Scientist: The target is a 4'-phosphopantetheinyl transferase superfamily protein from Limosilactobacillus reuteri, and its sequence is: MMRELTIDIIYINTLDNNSFASLDSRKRIKKLQHQLGQYMLSQIPYKKDCSISHSHMCVALASYVNRVGVDIELINKTKKTRIQFLSKSEKQLVNRYGFTRIWTLKEAIAKYHTVGLPRLNAVEIKEINASNVIYFVNKTPRKLQYKFLDIIPSYRLSVVAKKISNFSIRIKQEENLKG
The binder is an antibody Fv, numbered sequentially along each chain, and the starting heavy-chain and light-chain sequences are: VH: QVQLQESGPGLVKPSETLSLTCTVSGGSVSNGFYYWGWIRQPPGKGLEWIGSILSSGKALYNPSLKSRVTISVDTSKNQFSLKMNSMTAADTAVYYCARLLRIIRYTNPPHLELIFDYWGQGTLVTVSS VL: QSALTQPPSVSGAPGQRVAISCTGSSAQIGADNYVHWYQQLPRTAPKLLIYGASDRASGVPDRFSGSQSGTSASLVITGLQPEDEADYFCQSYDSSLAAYVFGTGTKVTVL

This is the structural model for those sequences.
Amino acid sequence: MMRELTIDIIYINTLDNNSFASLDSRKRIKKLQHQLGQYMLSQIPYKKDCSISHSHMCVALASYVNRVGVDIELINKTKKTRIQFLSKSEKQLVNRYGFTRIWTLKEAIAKYHTVGLPRLNAVEIKEINASNVIYFVNKTPRKLQYKFLDIIPSYRLSVVAKKISNFSIRIKQEENLKG
Amino acid sequence: QVQLQESGPGLVKPSETLSLTCTVSGGSVSNGFYYWGWIRQPPGKGLEWIGSILSSGKALYNPSLKSRVTISVDTSKNQFSLKMNSMTAADTAVYYCARLLRIIRYTNPPHLELIFDYWGQGTLVTVSS
Amino acid sequence: QSALTQPPSVSGAPGQRVAISCTGSSAQIGADNYVHWYQQLPRTAPKLLIYGASDRASGVPDRFSGSQSGTSASLVITGLQPEDEADYFCQSYDSSLAAYVFGTGTKVTVL
């Protein structure tokens, strides 16, 4: 197995936006997303670190020999209600990068640090340059490398690690999986 | 299960155009996540990638064949096709269609690796007068 | 145009280990280009065997393994069985040609 960062994305063909209309349907779909995530994890050697995220029709898993964090989200106009939980620096970054990129980056960083996430506000993004994100965790300054990826239409994915050089994205549909 | 089946003539005269069709079942060619491709194998010899296409119509061709090859997709029939002009005896081969899995490589420079994960059974095309 | 180079044939008795080499230029095999492997049983279409240098395709036994170093890759079959008698092809992306290229092929004979 190569030592580089790998991002596997499974797209769930049997779902559409109407599959998320009721609470009962959403609960069943959350179970499916979780089951697919567990299947993907079972295929990864235990010597690699893994981070997993799911949103609507996508399950994403990042695997790496070093620590990694990943988050994927469907772009959603109703997420404007979450903007009020962002810091001033983060709100300025939203103007440049868009809400979903900043949110997924914040979530990916939180996952990298394995911060228990009633404490998402413990992560505060300060600056983003070409390859690095500069942020605070509980007012302690930190730096990671990041990538913004928008490979799946209408989704945004952020991945973070201490170093990201070469990496791969593999995209599959649900029918290629054995439970 | 995705299945692929080649169809077309088994005999083509020199200088004429080969036309092959691949019918996909158990899956959809309109799926934007896979390339759909053509590969050939001369009798007793190795494999040669001819070209590949996305449902959007974006095609990649082997540069050595590009001047005489066209690949197209018909989403309404769930098919994709190969046309190869100016056939010669050197073009006699088994022609395969395939589904191609993409690995997007973020290297310097970035590139696309294609993996031929499902193949049709193949159809022999003989170029003879 | 330039095929990856493989030995024309290798042979082994049942239970033995055989190795198939695949060599190319730095544009064909290197740190940035993975090698993939296909098995072609007699009178059948090729089947994906190994991808990403070392990952086994679904249903492929663990007696098949792949590795890659420098400008070379290797497919190893341990515990050789009669059903492993087939042609084996490596494949990569050739960055100088902007083309997907296959190896010359190796016939594995089970004695």
None of the binders we discuss has been made or tested; the structures, like the effects on binding, are computed predictions. The first trial is heavy-chain Ile104Met, in CDR-H3. What's the predicted binding outcome?

Colleague: A large reduction, by the predictions, so the starting design remains the incumbent. Ile104 sits against the target's Ile151, and its backbone pairs with the backbone of the target's Ile169 through a hydrogen bond. With Met104 the model can't place the binder reliably, so there are no new contacts to compare. Both side chains are hydrophobic, so greasiness alone can't be the issue. Perhaps methionine's longer, more flexible chain suits the spot beside Ile151 less well than compact isoleucine.

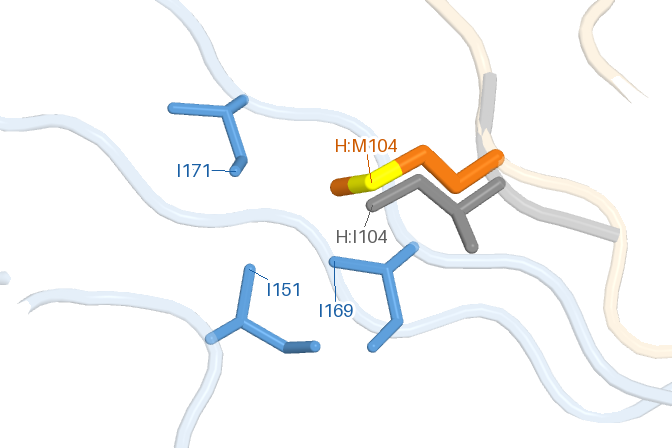
Close-up of heavy-chain Ile104Met, with the old side chain in gray, the new one in orange and the target's Ile151, Ile169 and Ile171 in blue. Throughout, dashed lines are the polar contacts of just the one model drawn; the discussion ignores those that don't recur across predictions.

Scientist: Next is light-chain Asp55Pro, in CDR-L2, again on the starting design. Will the target be bound less tightly after this swap?

Colleague: Yes, less tightly, according to the prediction, and the incumbent stays put. Asp55 forms a salt bridge with the target's Arg170. Pro55 makes only slight contact with that arginine. The likely reason is charge: proline has no negative group to offer a positively charged partner.

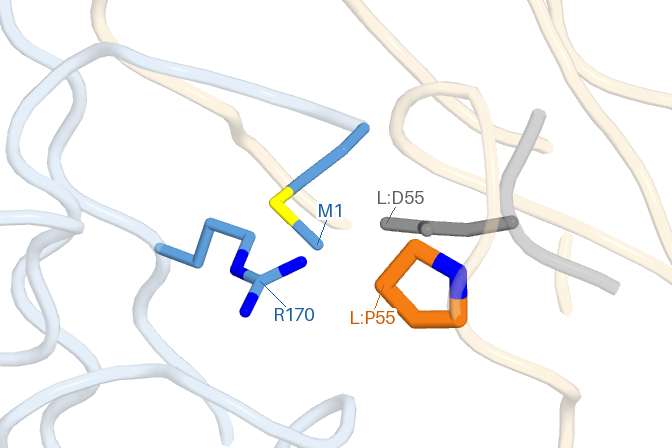
Close-up of light-chain Asp55Pro, with the target's Met1 and Arg170.

Scientist: Back to CDR-H3 for heavy-chain Tyr106Ala. Does that do anything to predicted binding at all?

Colleague: Yes, it weakens it by a large margin in the predictions, and the swap is dropped. Tyr106 lies against the target's Phe167 and Ile169, and its backbone shares a hydrogen bond with the backbone of Phe167. The alanine variant gives no trustworthy pose, so what becomes of those contacts is unknown. A reasonable inference is that alanine is too small to replace the broad aromatic surface that tyrosine offers to Phe167 and Ile169.

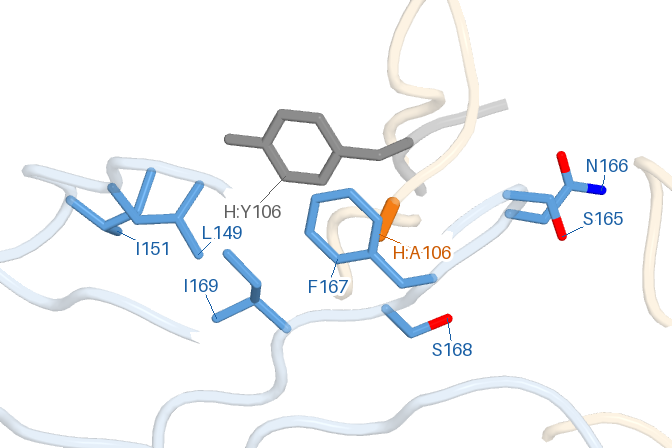
Close-up of heavy-chain Tyr106Ala, the variant laid onto the earlier design's pose, with the target's Leu149, Ile151, Ser165, Asn166, Phe167, Ser168 and Ile169.

Scientist: The starting design is still the incumbent, then. What's the predicted outcome of heavy-chain Leu101Gln, also in CDR-H3?

Colleague: An improvement, as predicted, so Leu101Gln is carried forward in the new incumbent. Leu101 rests on the target's Lys172, whereas Gln101 makes only light contact with Lys172 and Ile171. The contact list therefore shrinks while the predicted binding gets better, and the contacts don't explain that. One possibility is that a polar side chain is simply more at ease than a greasy one beside a charged lysine.

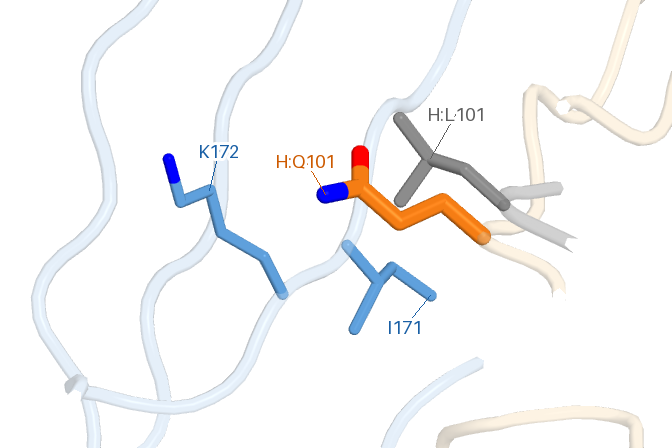
Close-up of heavy-chain Leu101Gln, with the target's Ile171 and Lys172.

Scientist: Now a double trial on that incumbent: heavy-chain Phe33Asn + Tyr106Lys, one in CDR-H1 and the other in CDR-H3. Will the target be bound less tightly?

Colleague: Yes, much less tightly, the predictions say, and neither swap is kept. Phe33 covers the target's Tyr11, Ile152 and Ile171. Tyr106 touches Leu149, Phe167 and Ile169 and keeps its backbone hydrogen bond with Phe167. The double variant has no dependable pose. Both swaps replace an aromatic ring facing largely hydrophobic residues with something polar or charged, which plausibly hurts, but this trial can't divide the blame between them.

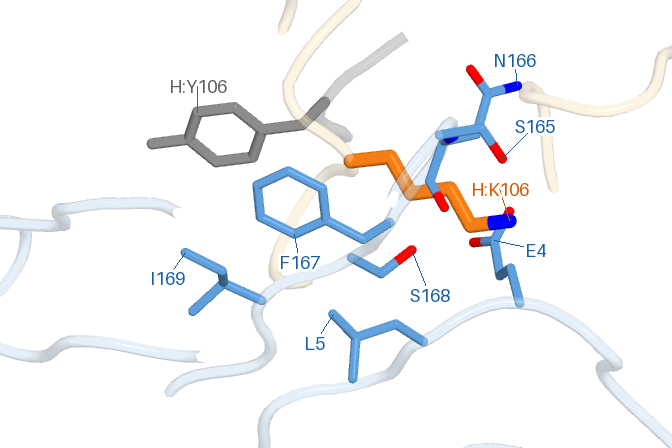
Close-up of heavy-chain Tyr106Lys, the variant laid onto the earlier design's pose, with the target's Glu4, Leu5, Ser165, Asn166, Phe167, Ser168 and Ile169.

Scientist: With Leu101Gln still the only change retained, take heavy-chain Thr107Ile in CDR-H3. Does it do anything to predicted binding?

Colleague: Yes, it weakens it, on the model's reckoning, and the incumbent stands. Thr107 sits against the target's Asn166, and Ile107 does the same. Elsewhere, heavy-chain Phe33 even picks up contact with Gln173, and light-chain Tyr34 with Glu4. So the contacts don't account for the loss. A tentative reading is that isoleucine, lacking threonine's hydroxyl, is a poorer neighbor for a polar asparagine.

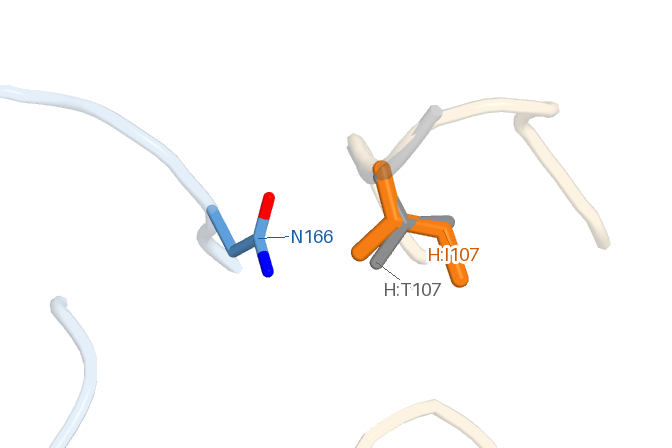
Close-up of heavy-chain Thr107Ile, with the target's Asn166.

Scientist: Heavy-chain Arg102Gln is next, right beside Gln101 in CDR-H3. What's the predicted binding outcome?

Colleague: An improvement in the predictions, so the incumbent now carries Leu101Gln and Arg102Gln. At position 102 itself little changes: arginine and glutamine alike graze the target's Ile169, Arg170 and Ile171. The differences lie elsewhere. Heavy-chain Phe33 gains contact with Gln173, Gln101 now rests on Lys172, and light-chain Asp55 gains a salt bridge with Arg3, while heavy-chain Ile104 loses its contact with Ile151. Those shifts may contribute, but nothing at position 102 explains the gain directly.

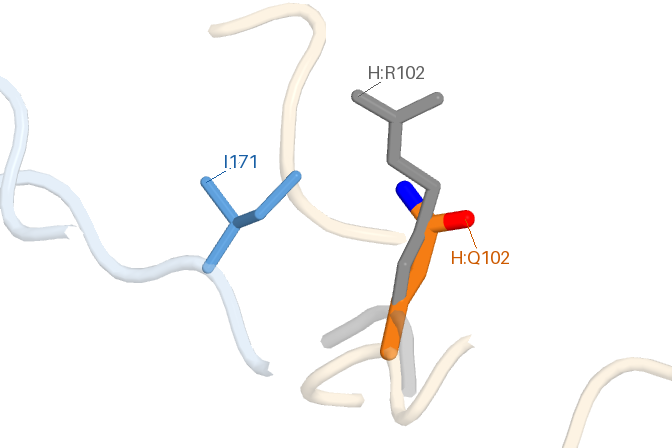
Close-up of heavy-chain Arg102Gln, with the target's Ile171.

Scientist: On that two-swap incumbent, consider heavy-chain Arg105Asn, still in CDR-H3. Will the target be bound less tightly?

Colleague: Yes, far less tightly by prediction, and the swap is rejected. Arg105 forms a salt bridge with the target's Glu4 and a hydrogen bond to Ser168. Asn105 has neither, and instead makes a hydrogen bond to Arg3. The light chain shifts its contacts too: Asp32 and Tyr34 gain hydrogen bonds to Arg3, but Tyr34 loses the one to Glu4, and Asp55 loses its salt bridge with Arg3. The simplest inference is that neutral asparagine can't replace the positive charge that pairs with Glu4.

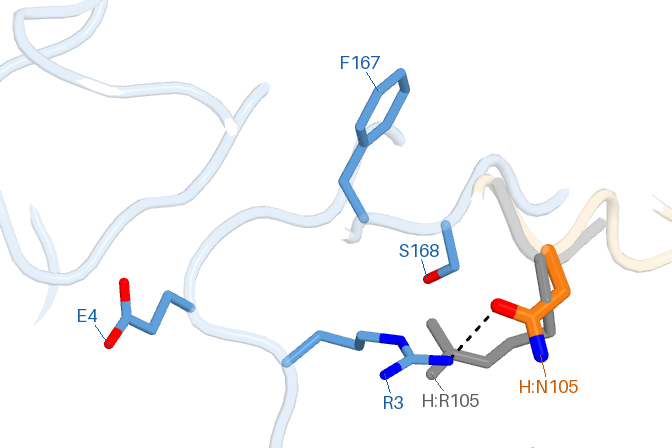
Close-up of heavy-chain Arg105Asn, with the target's Arg3, Glu4, Phe167 and Ser168.

Scientist: Another pair, then: heavy-chain Asn31Gly + Gln102Lys, in CDR-H1 and CDR-H3. Does it do anything to predicted binding at all?

Colleague: Not really; the prediction is neutral, and the incumbent is unchanged. Asn31 has a hydrogen bond to the target's Gln173 and lies against it, while Gly31, with no side chain to speak of, just grazes it. Lys102 keeps the same faint contacts with Ile169, Arg170 and Ile171 that Gln102 has. Either both swaps matter little or their effects cancel; the pair can't say which. It also puts a positive charge back at position 102 without a visible cost, so losing charge isn't a secure explanation for the Arg102Gln gain.

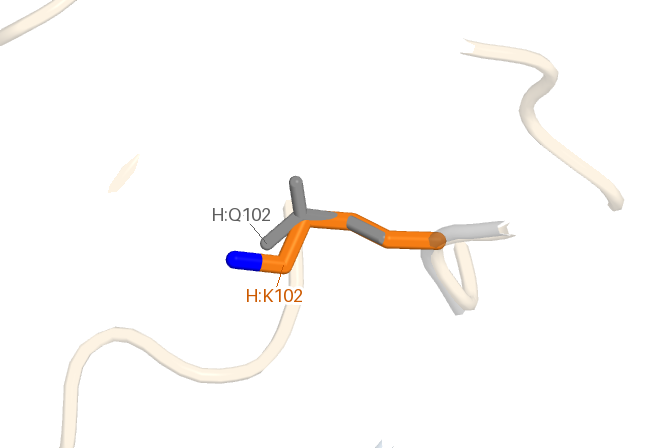
Close-up of heavy-chain Gln102Lys, where no target residue is close enough to be drawn.

Scientist: Position 106 again, this time with a larger aromatic: heavy-chain Tyr106Trp. What's the predicted outcome?

Colleague: A reduction, the predictions suggest, so Tyr106 stays. Trp106 keeps the backbone hydrogen bond with the target's Phe167 and still covers Phe167, but it trades contact with Ile169 for contact with Leu149. Around it, heavy-chain Ile104 gains contact with Ile151 and Ile169, and light-chain Tyr34 with Met2, while light-chain Asp55 loses its salt bridge with Arg3. Tryptophan is aromatic too, so its extra bulk may be what fits less well here.

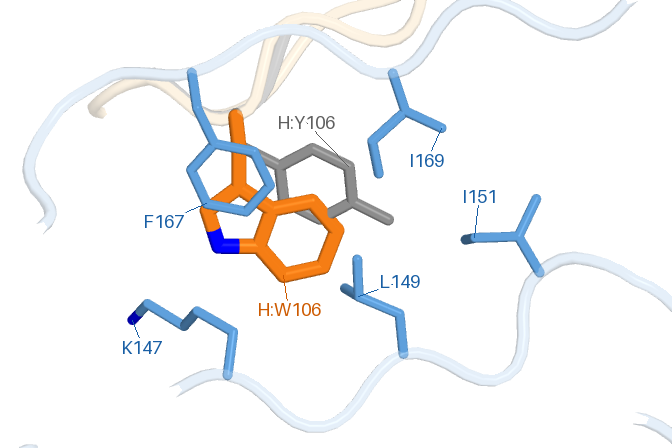
Close-up of heavy-chain Tyr106Trp, with the target's Lys147, Leu149, Ile151, Phe167 and Ile169.

Scientist: The incumbent still holds Leu101Gln and Arg102Gln. Now add heavy-chain Asn31Gly + light-chain Ala53Leu, in CDR-H1 and CDR-L2. Will the target be bound less tightly?

Colleague: No, more tightly, if the prediction holds, and both swaps join the incumbent. Gly31 again gives up the hydrogen bond to the target's Gln173 and merely skims Gln173 and Asn13. On the light chain, Ala53 hardly reaches Met1, but Leu53 settles against Met1 and Met2. Heavy-chain Ile104 also regains contact with Ile151. The larger hydrophobic side chain meeting two methionines is a plausible source of the gain, though the swaps came together and neither can claim it alone.

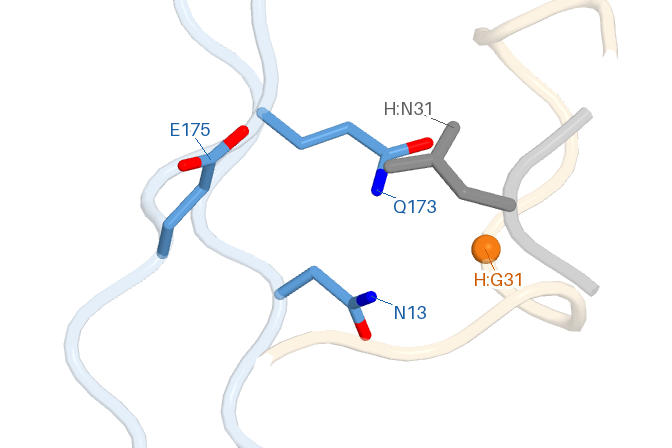
Close-up of heavy-chain Asn31Gly, with the target's Asn13, Gln173 and Glu175.

Scientist: On this four-swap incumbent, try heavy-chain Thr107Pro in CDR-H3. Does it do anything to predicted binding?

Colleague: Yes, it's expected to weaken it, so Thr107 is retained. Threonine's contact with the target's Asn166 dwindles to a light touch with Pro107. Nearby, heavy-chain Tyr106 loses contact with Leu149, and light-chain Asp32 loses its hydrogen bond to Asn166. Proline is rigid and has no hydroxyl, so it may both disturb the loop and suit the polar asparagine poorly.

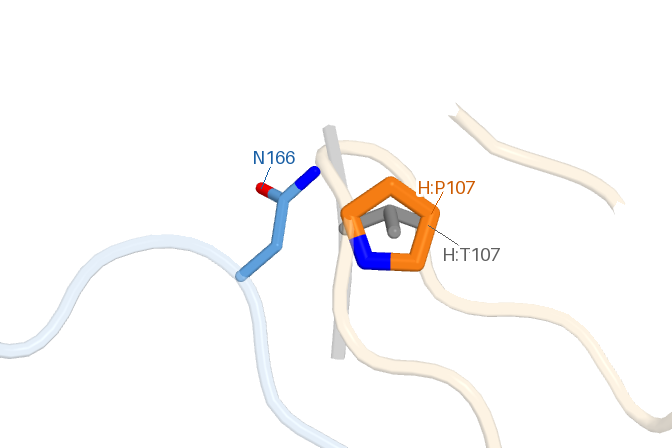
Close-up of heavy-chain Thr107Pro, with the target's Asn166.

Scientist: Then heavy-chain Phe33Ser, in CDR-H1. What's the predicted binding outcome?

Colleague: A reduction, in the model's view, and the incumbent keeps Phe33. That phenylalanine covers the target's Tyr11, Ile152, Pro153, Ile171 and Gln173, and its backbone makes a hydrogen bond to Gln173. Ser33 holds on to Gln173, with both contact and a hydrogen bond, but loses the other four residues. Heavy-chain Tyr34 also loses contact with Lys172. Serine is probably too small and polar to cover this mostly hydrophobic patch.

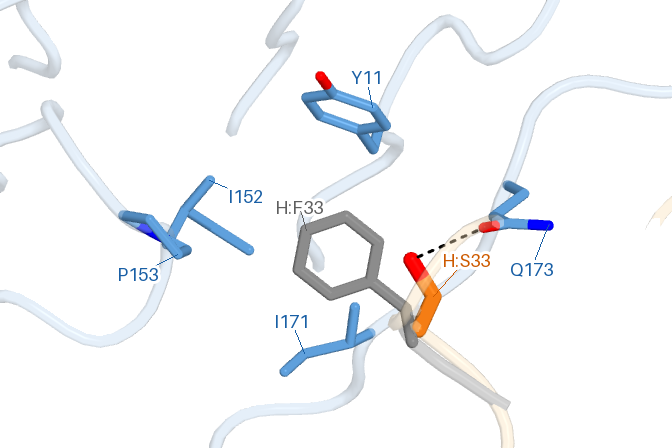
Close-up of heavy-chain Phe33Ser, with the target's Tyr11, Ile152, Pro153, Ile171 and Gln173.

Scientist: Heavy-chain Tyr106Lys came up earlier alongside Phe33Asn. On its own in the current incumbent, will the target be bound less tightly?

Colleague: Yes, much less tightly, by the predictions, and it's set aside. Tyr106 touches Leu149, Phe167 and Ile169 and has the backbone hydrogen bond with Phe167; for Lys106 no reliable pose emerges. A charged, non-aromatic chain is likely a poor match for those three hydrophobic residues. This swap alone is enough for a large predicted loss, so the earlier double trial says little about Phe33Asn.

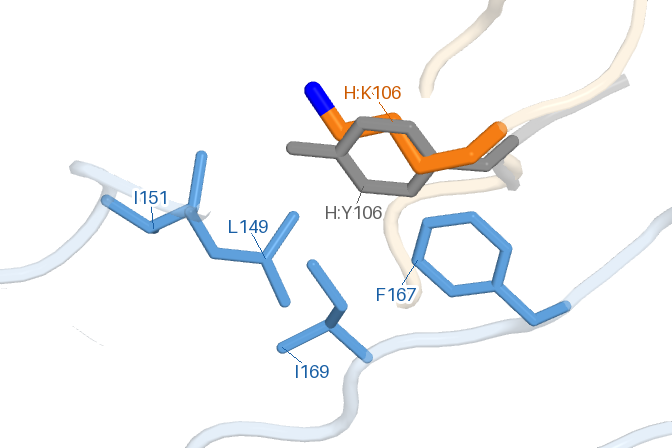
Close-up of heavy-chain Tyr106Lys, with the target's Leu149, Ile151, Phe167 and Ile169.

Scientist: And heavy-chain Ile103Leu, in CDR-H3: does it do anything to predicted binding at all?

Colleague: Not really; it's predicted to be neutral, and the incumbent keeps Ile103. Either side chain lies against the target's Arg170, and the two are alike in size and hydrophobicity, which probably explains the tie. The one recorded loss is light-chain Leu53's contact with Met2.

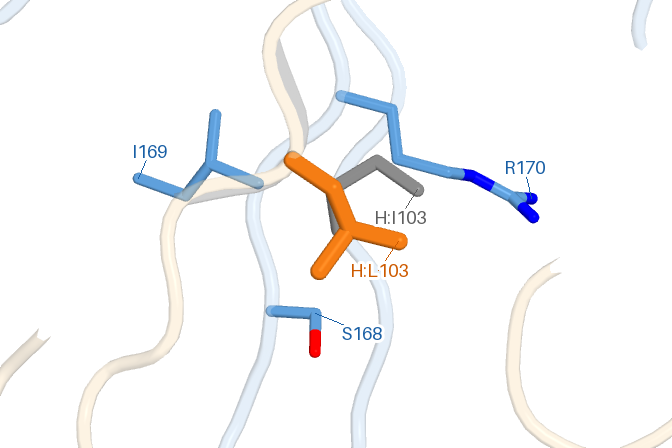
Close-up of heavy-chain Ile103Leu, with the target's Ser168, Ile169 and Arg170.

Scientist: That was the last trial. Which design is the overall best, and how does it compare with the start?

Colleague: It's the incumbent from the Asn31Gly + Ala53Leu trial, with heavy-chain Asn31Gly, Leu101Gln and Arg102Gln plus light-chain Ala53Leu. It is predicted to bind far better than the starting design, and its modelled interface is a confident one. Its heavy-chain and light-chain sequences are: VH: QVQLQESGPGLVKPSETLSLTCTVSGGSVSGGFYYWGWIRQPPGKGLEWIGSILSSGKALYNPSLKSRVTISVDTSKNQFSLKMNSMTAADTAVYYCARLQQIIRYTNPPHLELIFDYWGQGTLVTVSS VL: QSALTQPPSVSGAPGQRVAISCTGSSAQIGADNYVHWYQQLPRTAPKLLIYGLSDRASGVPDRFSGSQSGTSASLVITGLQPEDEADYFCQSYDSSLAAYVFGTGTKVTVL

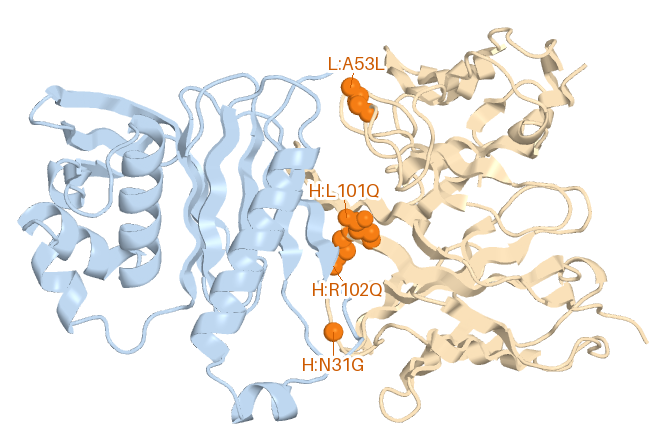
The whole final complex, target in pale blue and binder in pale orange, with the side chains that differ from the start shown as orange spheres.

Scientist: So what does this target want from a binder?

Colleague: The predictions favor a CDR-H3 built around a few demanding positions. Heavy-chain 106 wants tyrosine against Leu149, Phe167 and Ile169: alanine, lysine and tryptophan are all predicted to be worse, so being aromatic isn't sufficient. Position 104 favors isoleucine over methionine, and 105 favors arginine, whose charge meets Glu4. Position 107 does better with threonine beside Asn166 than with isoleucine or proline. In CDR-H1, Phe33 covers a mostly hydrophobic patch that serine leaves bare.

On the light chain, an acidic residue at 55 suits Arg170, and a leucine at 53 may help by covering Met1 and Met2, though that gain arrived together with Asn31Gly.

Other positions look more forgiving. Glutamine is favored over leucine at heavy-chain 101 and over arginine at 102, for reasons the contacts don't settle, and 103 accepts isoleucine or leucine. The hydrogen bond from Asn31 to Gln173 appears dispensable, at least in the two combinations that removed it.

What to avoid, on these predictions, is shrinking or charging the aromatic at 106, trimming Phe33, or neutralizing Arg105 or light-chain Asp55. And contact counting is a poor guide by itself: Leu101Gln is predicted to help while touching less, and Thr107Ile to hurt while still touching Asn166.